The target is a DUF4376 domain-containing protein from Halomonas.

Target sequence: MFYSPSARGFYSKKVHKNIPSDAIEIAPAEHKKLLRGEAQGKIITIANGSIVLSNKPDISIKEHANAAKQRINAARDAALADGLPRDIAGEPDVVQTRPQDQINLLGLRAKAKSALDEGITEPVMKFRGEKNVTRYLTPDEMYTLTNDALAHIESIYDHSWERKDAIEVALEAEDRQSINSISW

Starting minibinder sequence: SASTPAARRENRRLVVRAYRRLLRRRRPGQTRWGIMVELLLEALEQAERLGVTLDDAIRFVQEVEDEL

Here is the predicted structure of the unmutated complex.
């Protein structure tokens, strides 16, 4: 009885006229062991010129950790997309906190700070939340709102970094179970 | 409209370099969030010079954070 690595098959001189040139002769007991191994979900491989039964390849622990980090990134992005529920000029709304919104929040905070320094107290600053209604805020209301929104964004990123740092620690320890258990 | 592929590659390269510089020069008490805000502001300045869109520059900052 023969096994060919290239053909991934068993051959017998009694049955087959052509046997691949890479075929390795195996005893009947070894043939039975290999068949049983394949039936149990193992694969036949060659190690140092010998036929061996191996478990199916698994992803590397580094690939496993990267997949865990991608789950954290997705949860972070979902949290950023949810925004910050907040009364805006006394009306229930949501401050949008997507990555593209961060630039506007930084700019509005700086503008509000400048207006506060100039002594402006009138509700002259425009803002639109998720409801897409133009609301007018005093510089103090805008400064508070933008600071709260930026602090919320910071907390989301800080949490994502804490989770990713924990994944990296588990990776360095080669601890697959810990990597699997780390979530948002 | 669209940035050229060469301009986008150069902007991304500069963003990676800026991030590594900002991490090396990190002051006591400076948060990772504070560094990310500085990186975003530098990335936007570089994008203006290179003719890269704001949306592309923001995306590169997020990609750098995701990879590093």

All structures and binding changes described here are computational predictions, not experimental observations.

## Round 1: R32Y/Q62Y

Arg32, on the binder's second helix, rests against target Trp161 and forms a salt bridge with Asp165. Gln62, on the third helix, touches target Pro99 and hydrogen-bonds to Tyr157. Replacing both with tyrosine sharply decreases predicted affinity, so the starting design remains the current lead. The variant has no reliable binding pose. Lost polar contacts or the bulk of the rings could be responsible, at either position.

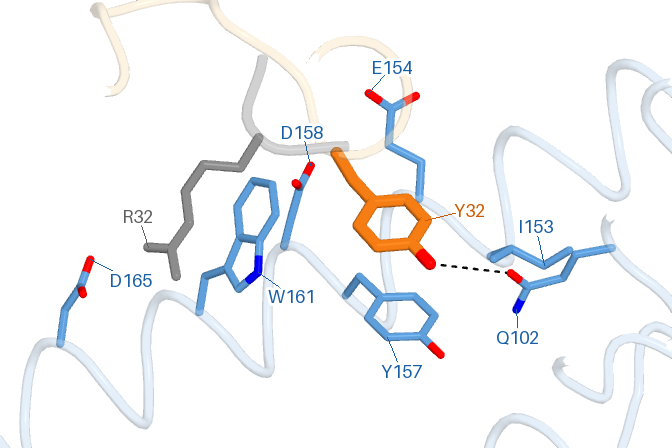
R32Y near target Tyr157, Trp161 and Asp165, with the old side chain in gray, the new one in orange and target residues in blue. Each close-up shows one of several predicted models, with close polar atoms joined by dashes; the text goes by what most predictions agree on, which may be fewer bonds.

## Round 2: W33I/I58V/E65A

All three substitutions shrink a side chain. Trp33, on helix 2, contacts target Gln102, Ile153, Glu154, Tyr157 and Trp161. On helix 3, Ile58 touches target Pro99, Gln100 and Ile103, while Glu65 forms salt bridges with target Arg76 and Lys164 and hydrogen-bonds to Trp161.

Predicted affinity decreases steeply, and the variant cannot be placed with confidence. Losing the broad tryptophan ring is a plausible cause, though the other changes may contribute.

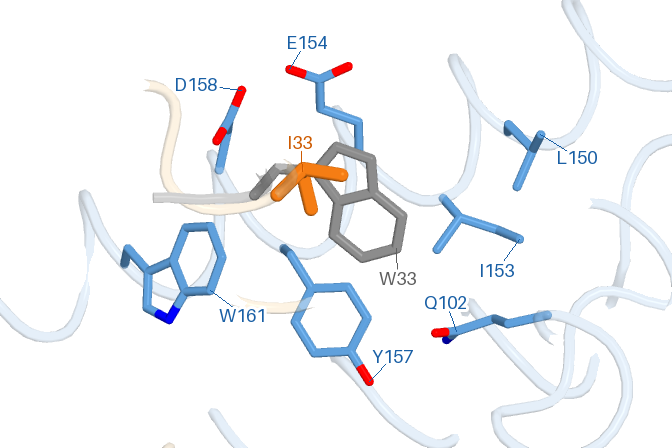
W33I overlaid on the earlier design's pose, with target Ile153, Glu154, Tyr157 and Trp161.

## Round 3: R32H

Binder Arg32, the partner of target Trp161 and Asp165, now changes alone, to histidine. The result is a large decrease in predicted affinity, with no dependable pose. Histidine is shorter and usually uncharged, and its rigid polar ring may be a poor replacement for the flexible stem that arginine can lay against a tryptophan.

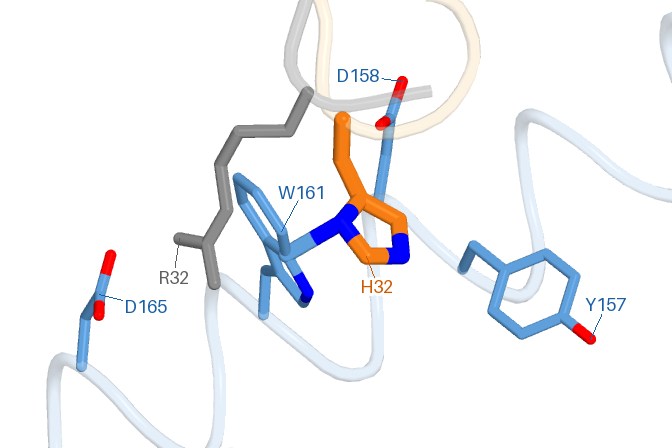
R32H beside target Tyr157, Asp158, Trp161 and Asp165.

## Round 4: E10R

This substitution reverses the charge of Glu10, which sits on the binder's first helix and makes no lasting contact with the target. Predicted affinity decreases, and the binding pose becomes uncertain. Interface contacts do not explain this. One possibility is that another positive charge unsettles a helix already rich in arginine.

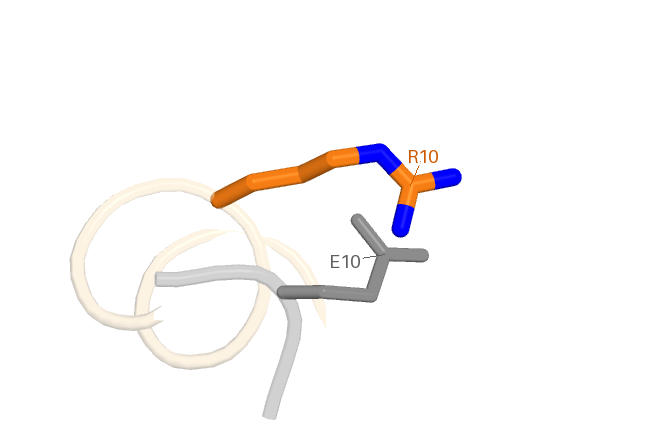
E10R overlaid on the earlier design's pose, with no target residue near enough to draw.

## Round 5: W33R

Binder Trp33, whose ring lies among target Gln102, Ile153, Glu154, Tyr157 and Trp161, becomes arginine. This one change greatly decreases predicted affinity. There is no trustworthy pose to inspect, but a flexible, charged side chain probably cannot cover this partly aromatic surface the way a wide, flat indole does.

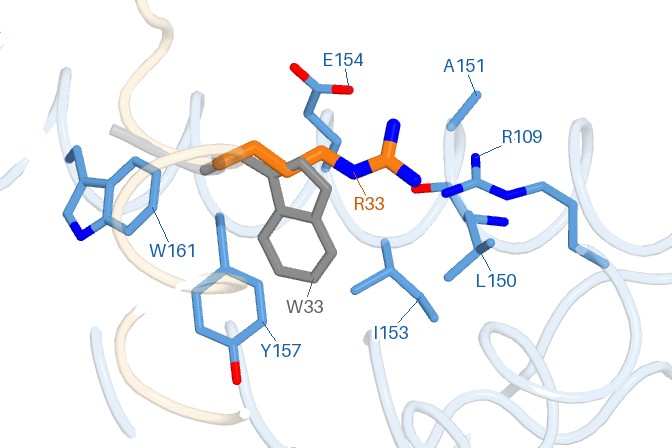
W33R overlaid on the earlier design's pose, with target Leu150, Ile153, Glu154, Tyr157 and Trp161.

## Round 6: R32K/E65Y

Lysine keeps the positive charge at binder position 32, where arginine meets target Trp161 and Asp165. Tyrosine removes the negative charge at 65, where glutamate pairs with target Arg76 and Lys164. Together they decrease predicted affinity and leave the pose unresolved. Lysine lacks arginine's flat guanidinium group, which might matter, but this round cannot separate the two substitutions.

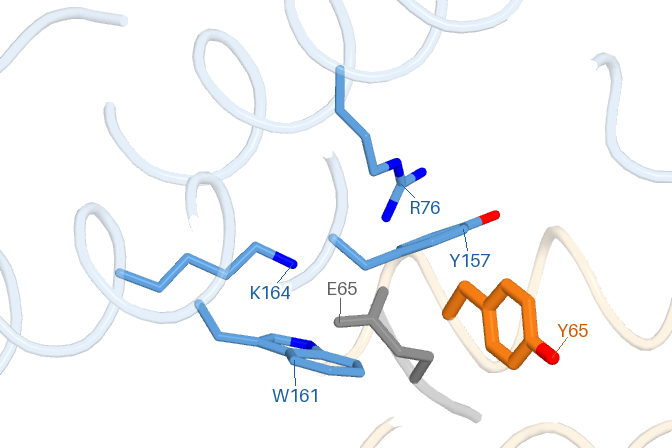
E65Y near target Arg76, Tyr157, Trp161 and Lys164.

## Round 7: M36L/E65Y

The same replacement of Glu65 now comes with leucine in place of Met36, a helix 2 residue that lies against target Tyr157 and Trp161. Predicted affinity increases greatly, and this variant becomes the current lead.

Leu36 keeps the contact with target Trp161. Tyr65 sits against target Gln102 and Tyr157, hydrogen-bonds to Gln102 and makes a backbone hydrogen bond with Arg76. Elsewhere, binder Thr31 gains a hydrogen bond to target Glu154 and Trp33 reaches target Leu150, while Ile58 loses target Pro99 and Ile103. The contrast with round 6 suggests that Leu36 helps, that Lys32 hurts, or that Leu36 and Tyr65 fit well as a pair.

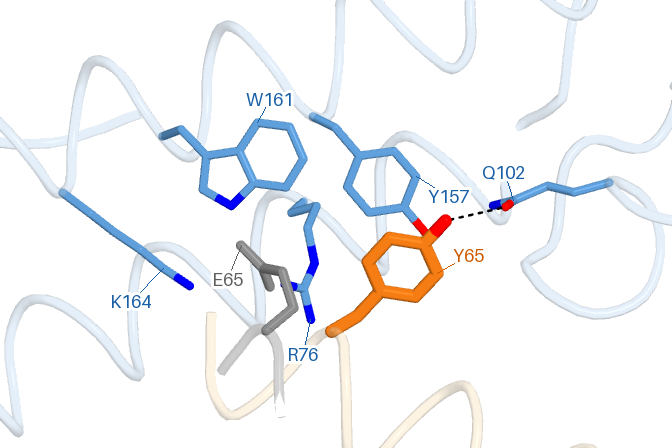
E65Y with target Arg76, Gln102, Tyr157, Trp161 and Lys164.

## Round 8: R25E/L36R/I58A

In the current lead, Arg25 on helix 1 has no persistent target contact, Leu36 touches target Trp161, and Ile58 touches target Gln100. Changing them to glutamate, arginine and alanine decreases predicted affinity, so none is kept.

The binder shifts on the target. Arg36 hydrogen-bonds to target Gln102 and Tyr157, and Ala58 meets target Pro99 and Gln100. Binder Leu40 and Gln62 gain contacts, but Thr31 parts from target Glu154 and Trp33 from target Gln102. With gains and losses mixed, the contacts point to no single cause.

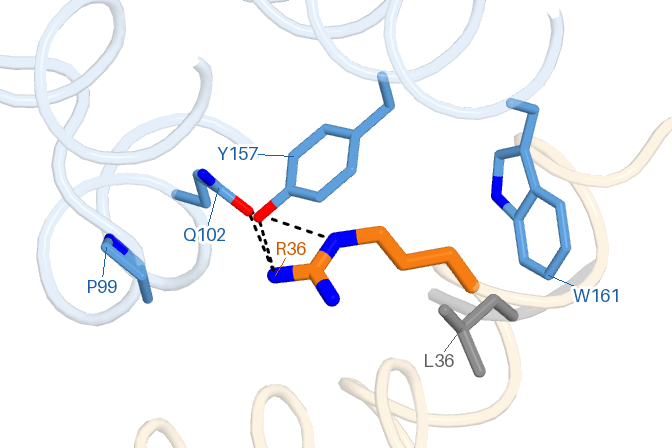
L36R among target Pro99, Gln102, Tyr157 and Trp161.

## Round 9: L36R/L44A/I58A

The same substitutions at 36 and 58 are joined by alanine in place of Leu44, which touches target Ile103 from helix 2. This time predicted affinity increases, and all three carry forward into the current lead.

The pose again shifts, with Arg36 and Ala58 making the same contacts as in round 8. Ala44 still touches target Ile103, now joined by binder Leu40 and Leu54, and Leu40 also reaches target Leu106. Smaller side chains may let the helices settle more snugly around this hydrophobic patch. The advantage over round 8 could come from adding L44A, keeping Arg25, or both.

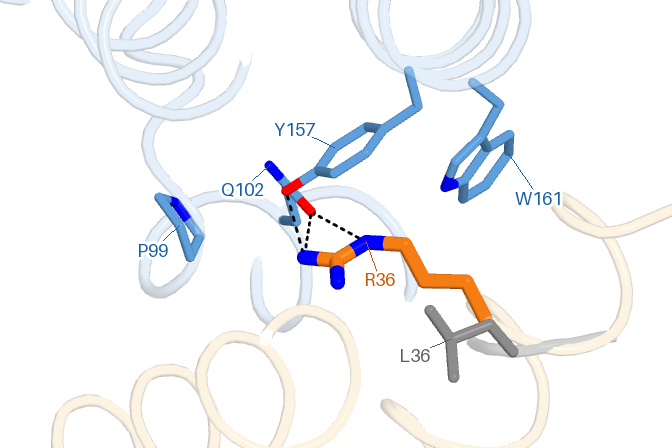
L36R with target Gln102 and Tyr157, alongside Pro99 and Trp161.

## Round 10: Y65E

In the shifted pose, binder Tyr65 touches only target Trp161. Restoring the original glutamate increases predicted affinity, making this the current lead.

Glu65 has no stable target contact, and binder Gln62 loses a hydrogen bond to target Asp77, so direct contacts do not account for the gain. A negative charge may be favorable at longer range near target Arg76 and Lys164. A substitution that arrives as part of an improvement can be worth revisiting once the pose has moved.

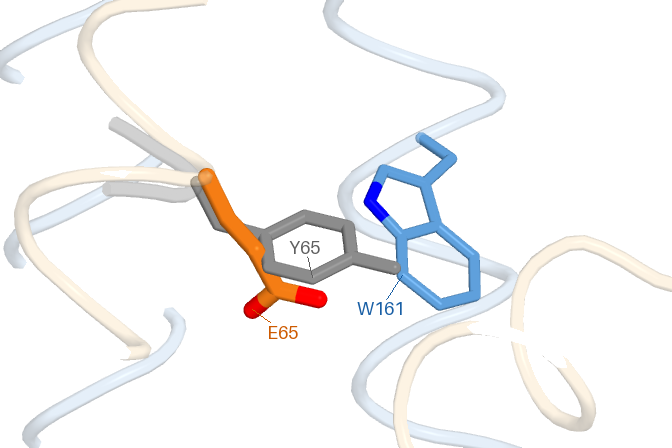
Y65E near target Trp161.

## Round 11: R36S/D66E

Binder Arg36, which hydrogen-bonds to target Gln102 and Tyr157, shrinks to serine. Asp66 on helix 3, which forms salt bridges with target Arg76 and Lys164, lengthens to glutamate. A large decrease in predicted affinity follows.

Ser36 only grazes target Trp161, and Glu66 keeps just the bridge to target Arg76. Binder Leu40 also loses target Leu106, and Gln62 no longer rests on target Tyr157, though it regains its bond to Asp77. Serine seems too short to do arginine's job, but the lost salt bridge may matter too.

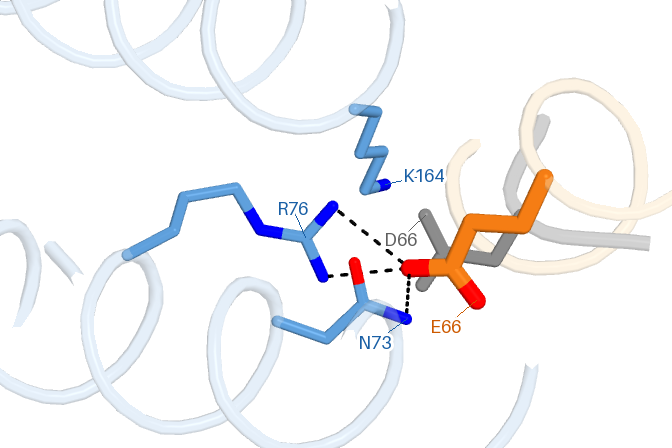
D66E beside target Asn73, Arg76 and Lys164.

## Round 12: V37K

Val37, on binder helix 2, touches target Leu106. With lysine here, predicted affinity is essentially unchanged, and the current lead keeps valine. Lys37 maintains the same contact, probably using its hydrocarbon stem while the charged tip stays in water.

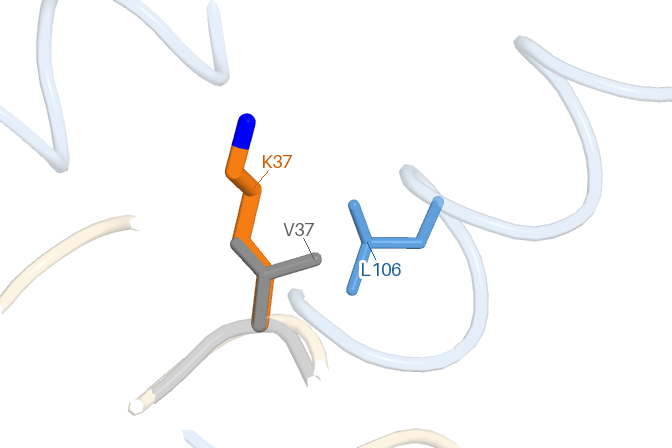
V37K next to target Leu106.

## Round 13: D55Q/A58M/Q62W

These substitutions all lie on helix 3. Asp55 touches target Gln100, Ala58 fits against target Pro99 and Gln100, and Gln62 contacts target Arg76 and hydrogen-bonds to Tyr157. Enlarging all three decreases predicted affinity sharply.

Gln55 scarcely reaches target Gln100, and Met58 keeps Gln100 but loses Pro99. Trp62 touches target Pro99 in place of glutamine's former partners, and binder Leu40 comes away from target Ile103. The added bulk may prop the interface open, though no one substitution can be blamed.

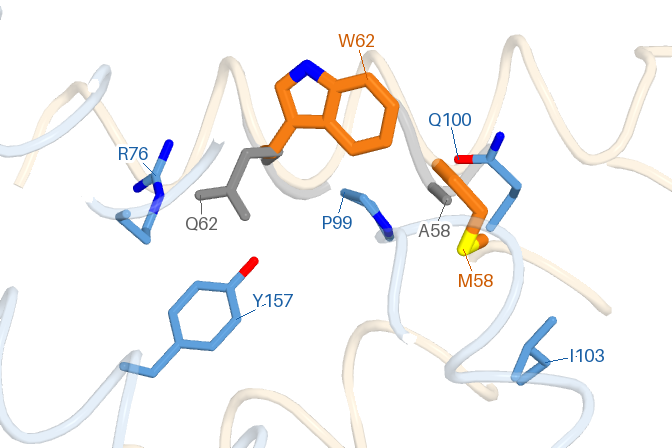
Q62W and A58M with target Arg76, Pro99, Gln100, Ile103 and Tyr157.

## Round 14: L41W/L54I

Leu41 on helix 2 contacts target Leu106, and Leu54 on helix 3 contacts target Ile103. Swapping in tryptophan and isoleucine leaves predicted affinity about level, and the current lead stands. Each new residue keeps its predecessor's partner, suggesting that these positions accept more than one hydrophobic shape.

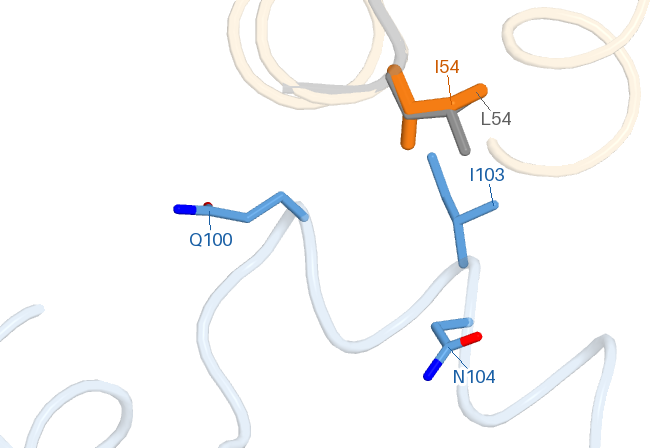
L54I near target Gln100, Ile103 and Asn104.

## Round 15: R32L/L54F

Leucine replaces binder Arg32, which still contacts target Trp161 and Asp165, and phenylalanine replaces Leu54 beside target Ile103. Predicted affinity hardly moves, so neither is adopted.

Phe54 stays on target Ile103, and Leu32 lies against target Trp161 without a salt bridge. Unless Phe54 is masking a loss, that bridge appears dispensable in this design. Leucine may supply nonpolar contact that histidine could not in round 3, although that round used a different parent design.

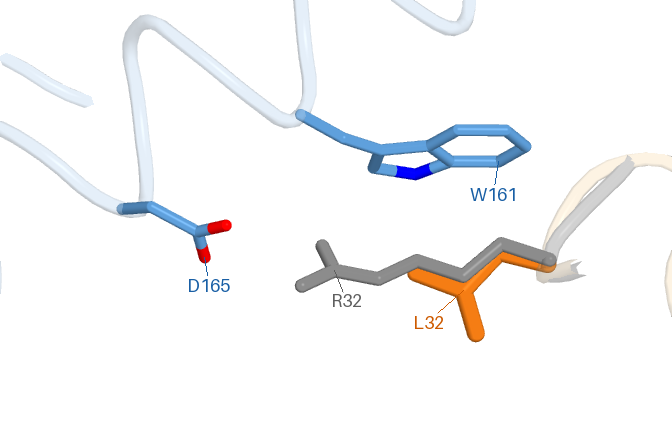
R32L beside target Trp161 and Asp165.

## Round 16: W33H/A44Y

Binder Trp33, spread across target Ile153, Glu154, Tyr157 and Trp161, becomes the smaller histidine. Ala44, next to target Ile103, becomes the much larger tyrosine. Predicted affinity decreases by a wide margin.

His33 gains a hydrogen bond to target Asp158 but loses Ile153 and Tyr157. Tyr44 touches target Ile103 and hydrogen-bonds to the backbone of Gln100. Around it, binder Leu54 loses target Ile103, Leu40 loses target Leu106, and Leu41 moves from Leu106 to Ile103. The new hydrogen bonds apparently do not repay the disturbed packing.

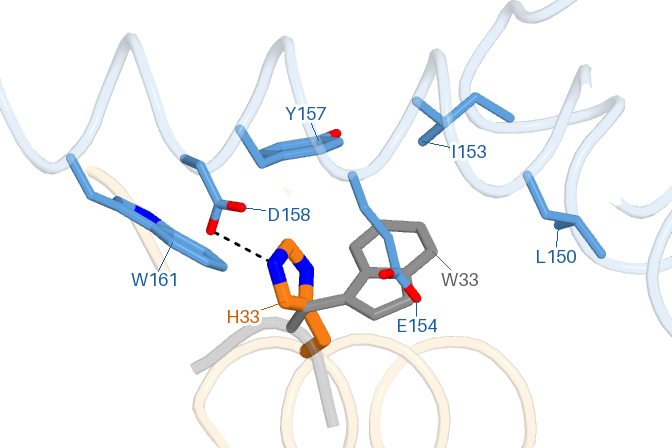
W33H among target Ile153, Glu154, Tyr157, Asp158 and Trp161.

## Round 17: R32K/L41I/A58F

Here the binder changes at Arg32 (against target Trp161 and Asp165), Leu41 (against target Leu106) and Ala58 (against target Pro99 and Gln100). The combination greatly decreases predicted affinity.

Lys32 keeps target Trp161 but forms no salt bridge, and Ile41 only brushes target Ile103. Phe58 contacts target Gln100 and Ile103, while binder Leu40 and Ala44 both lose Ile103, and Leu40 loses Leu106 as well. As in round 13, a large residue at 58 may crowd out its neighbors, though neither round tests that alone.

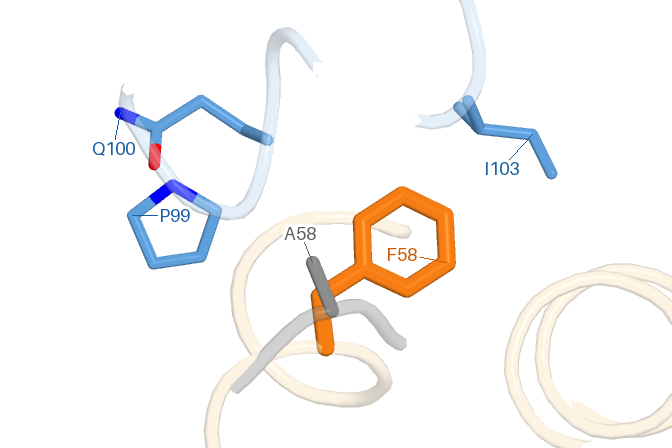
A58F with target Pro99, Gln100 and Ile103.

## What this target wants from a binder

The best design overall comes from round 10. It differs from the start by M36R/L44A/I58A and has much higher predicted affinity.

Final sequence: SASTPAARRENRRLVVRAYRRLLRRRRPGQTRWGIRVELLLEAAEQAERLGVTLDDAARFVQEVEDEL

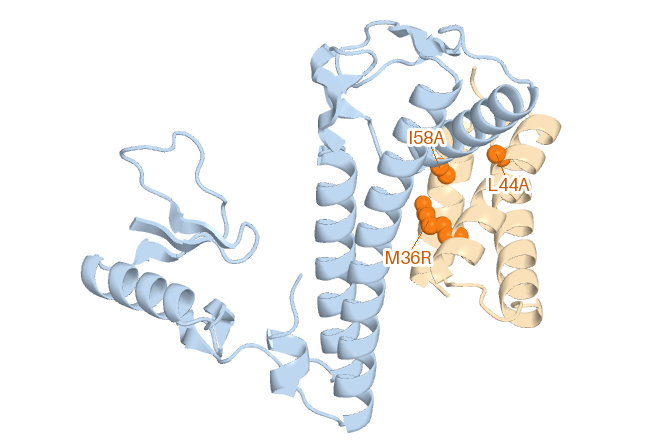
The whole final complex, with the target in pale blue, the binder in pale orange and side chains that differ from the start as orange spheres.

The predictions favor a binder that uses helices 2 and 3 to cover the target's aromatic Tyr157 and Trp161 and its aliphatic Ile103 and Leu106. On the aromatic side, they favor tryptophan at binder position 33, since every variant that replaces it fares far worse. Arg36 and Gln62 add hydrogen bonds to target Tyr157, with Arg36 also reaching Gln102. Position 32 lies against target Trp161, where arginine serves and leucine appears tolerated. Histidine is costly there, and tyrosine and lysine appear only in combinations that lower predicted affinity.

On the aliphatic side, the favored arrangement has alanines at binder positions 44 and 58, with larger hydrophobic residues at 40, 41 and 54. Positions 37, 41 and 54 allow some variety. Near the binder's C-terminus, Asp66 pairs with target Arg76 and Lys164, and glutamate is preferred to tyrosine at 65 in the final pose.

The predictions argue against reversing the charge of binder Glu10. On the weaker evidence of combined substitutions, they also discourage cutting Arg36 down to serine or adding bulk at 44, 58 or 62, even when the larger residue makes a new contact of its own.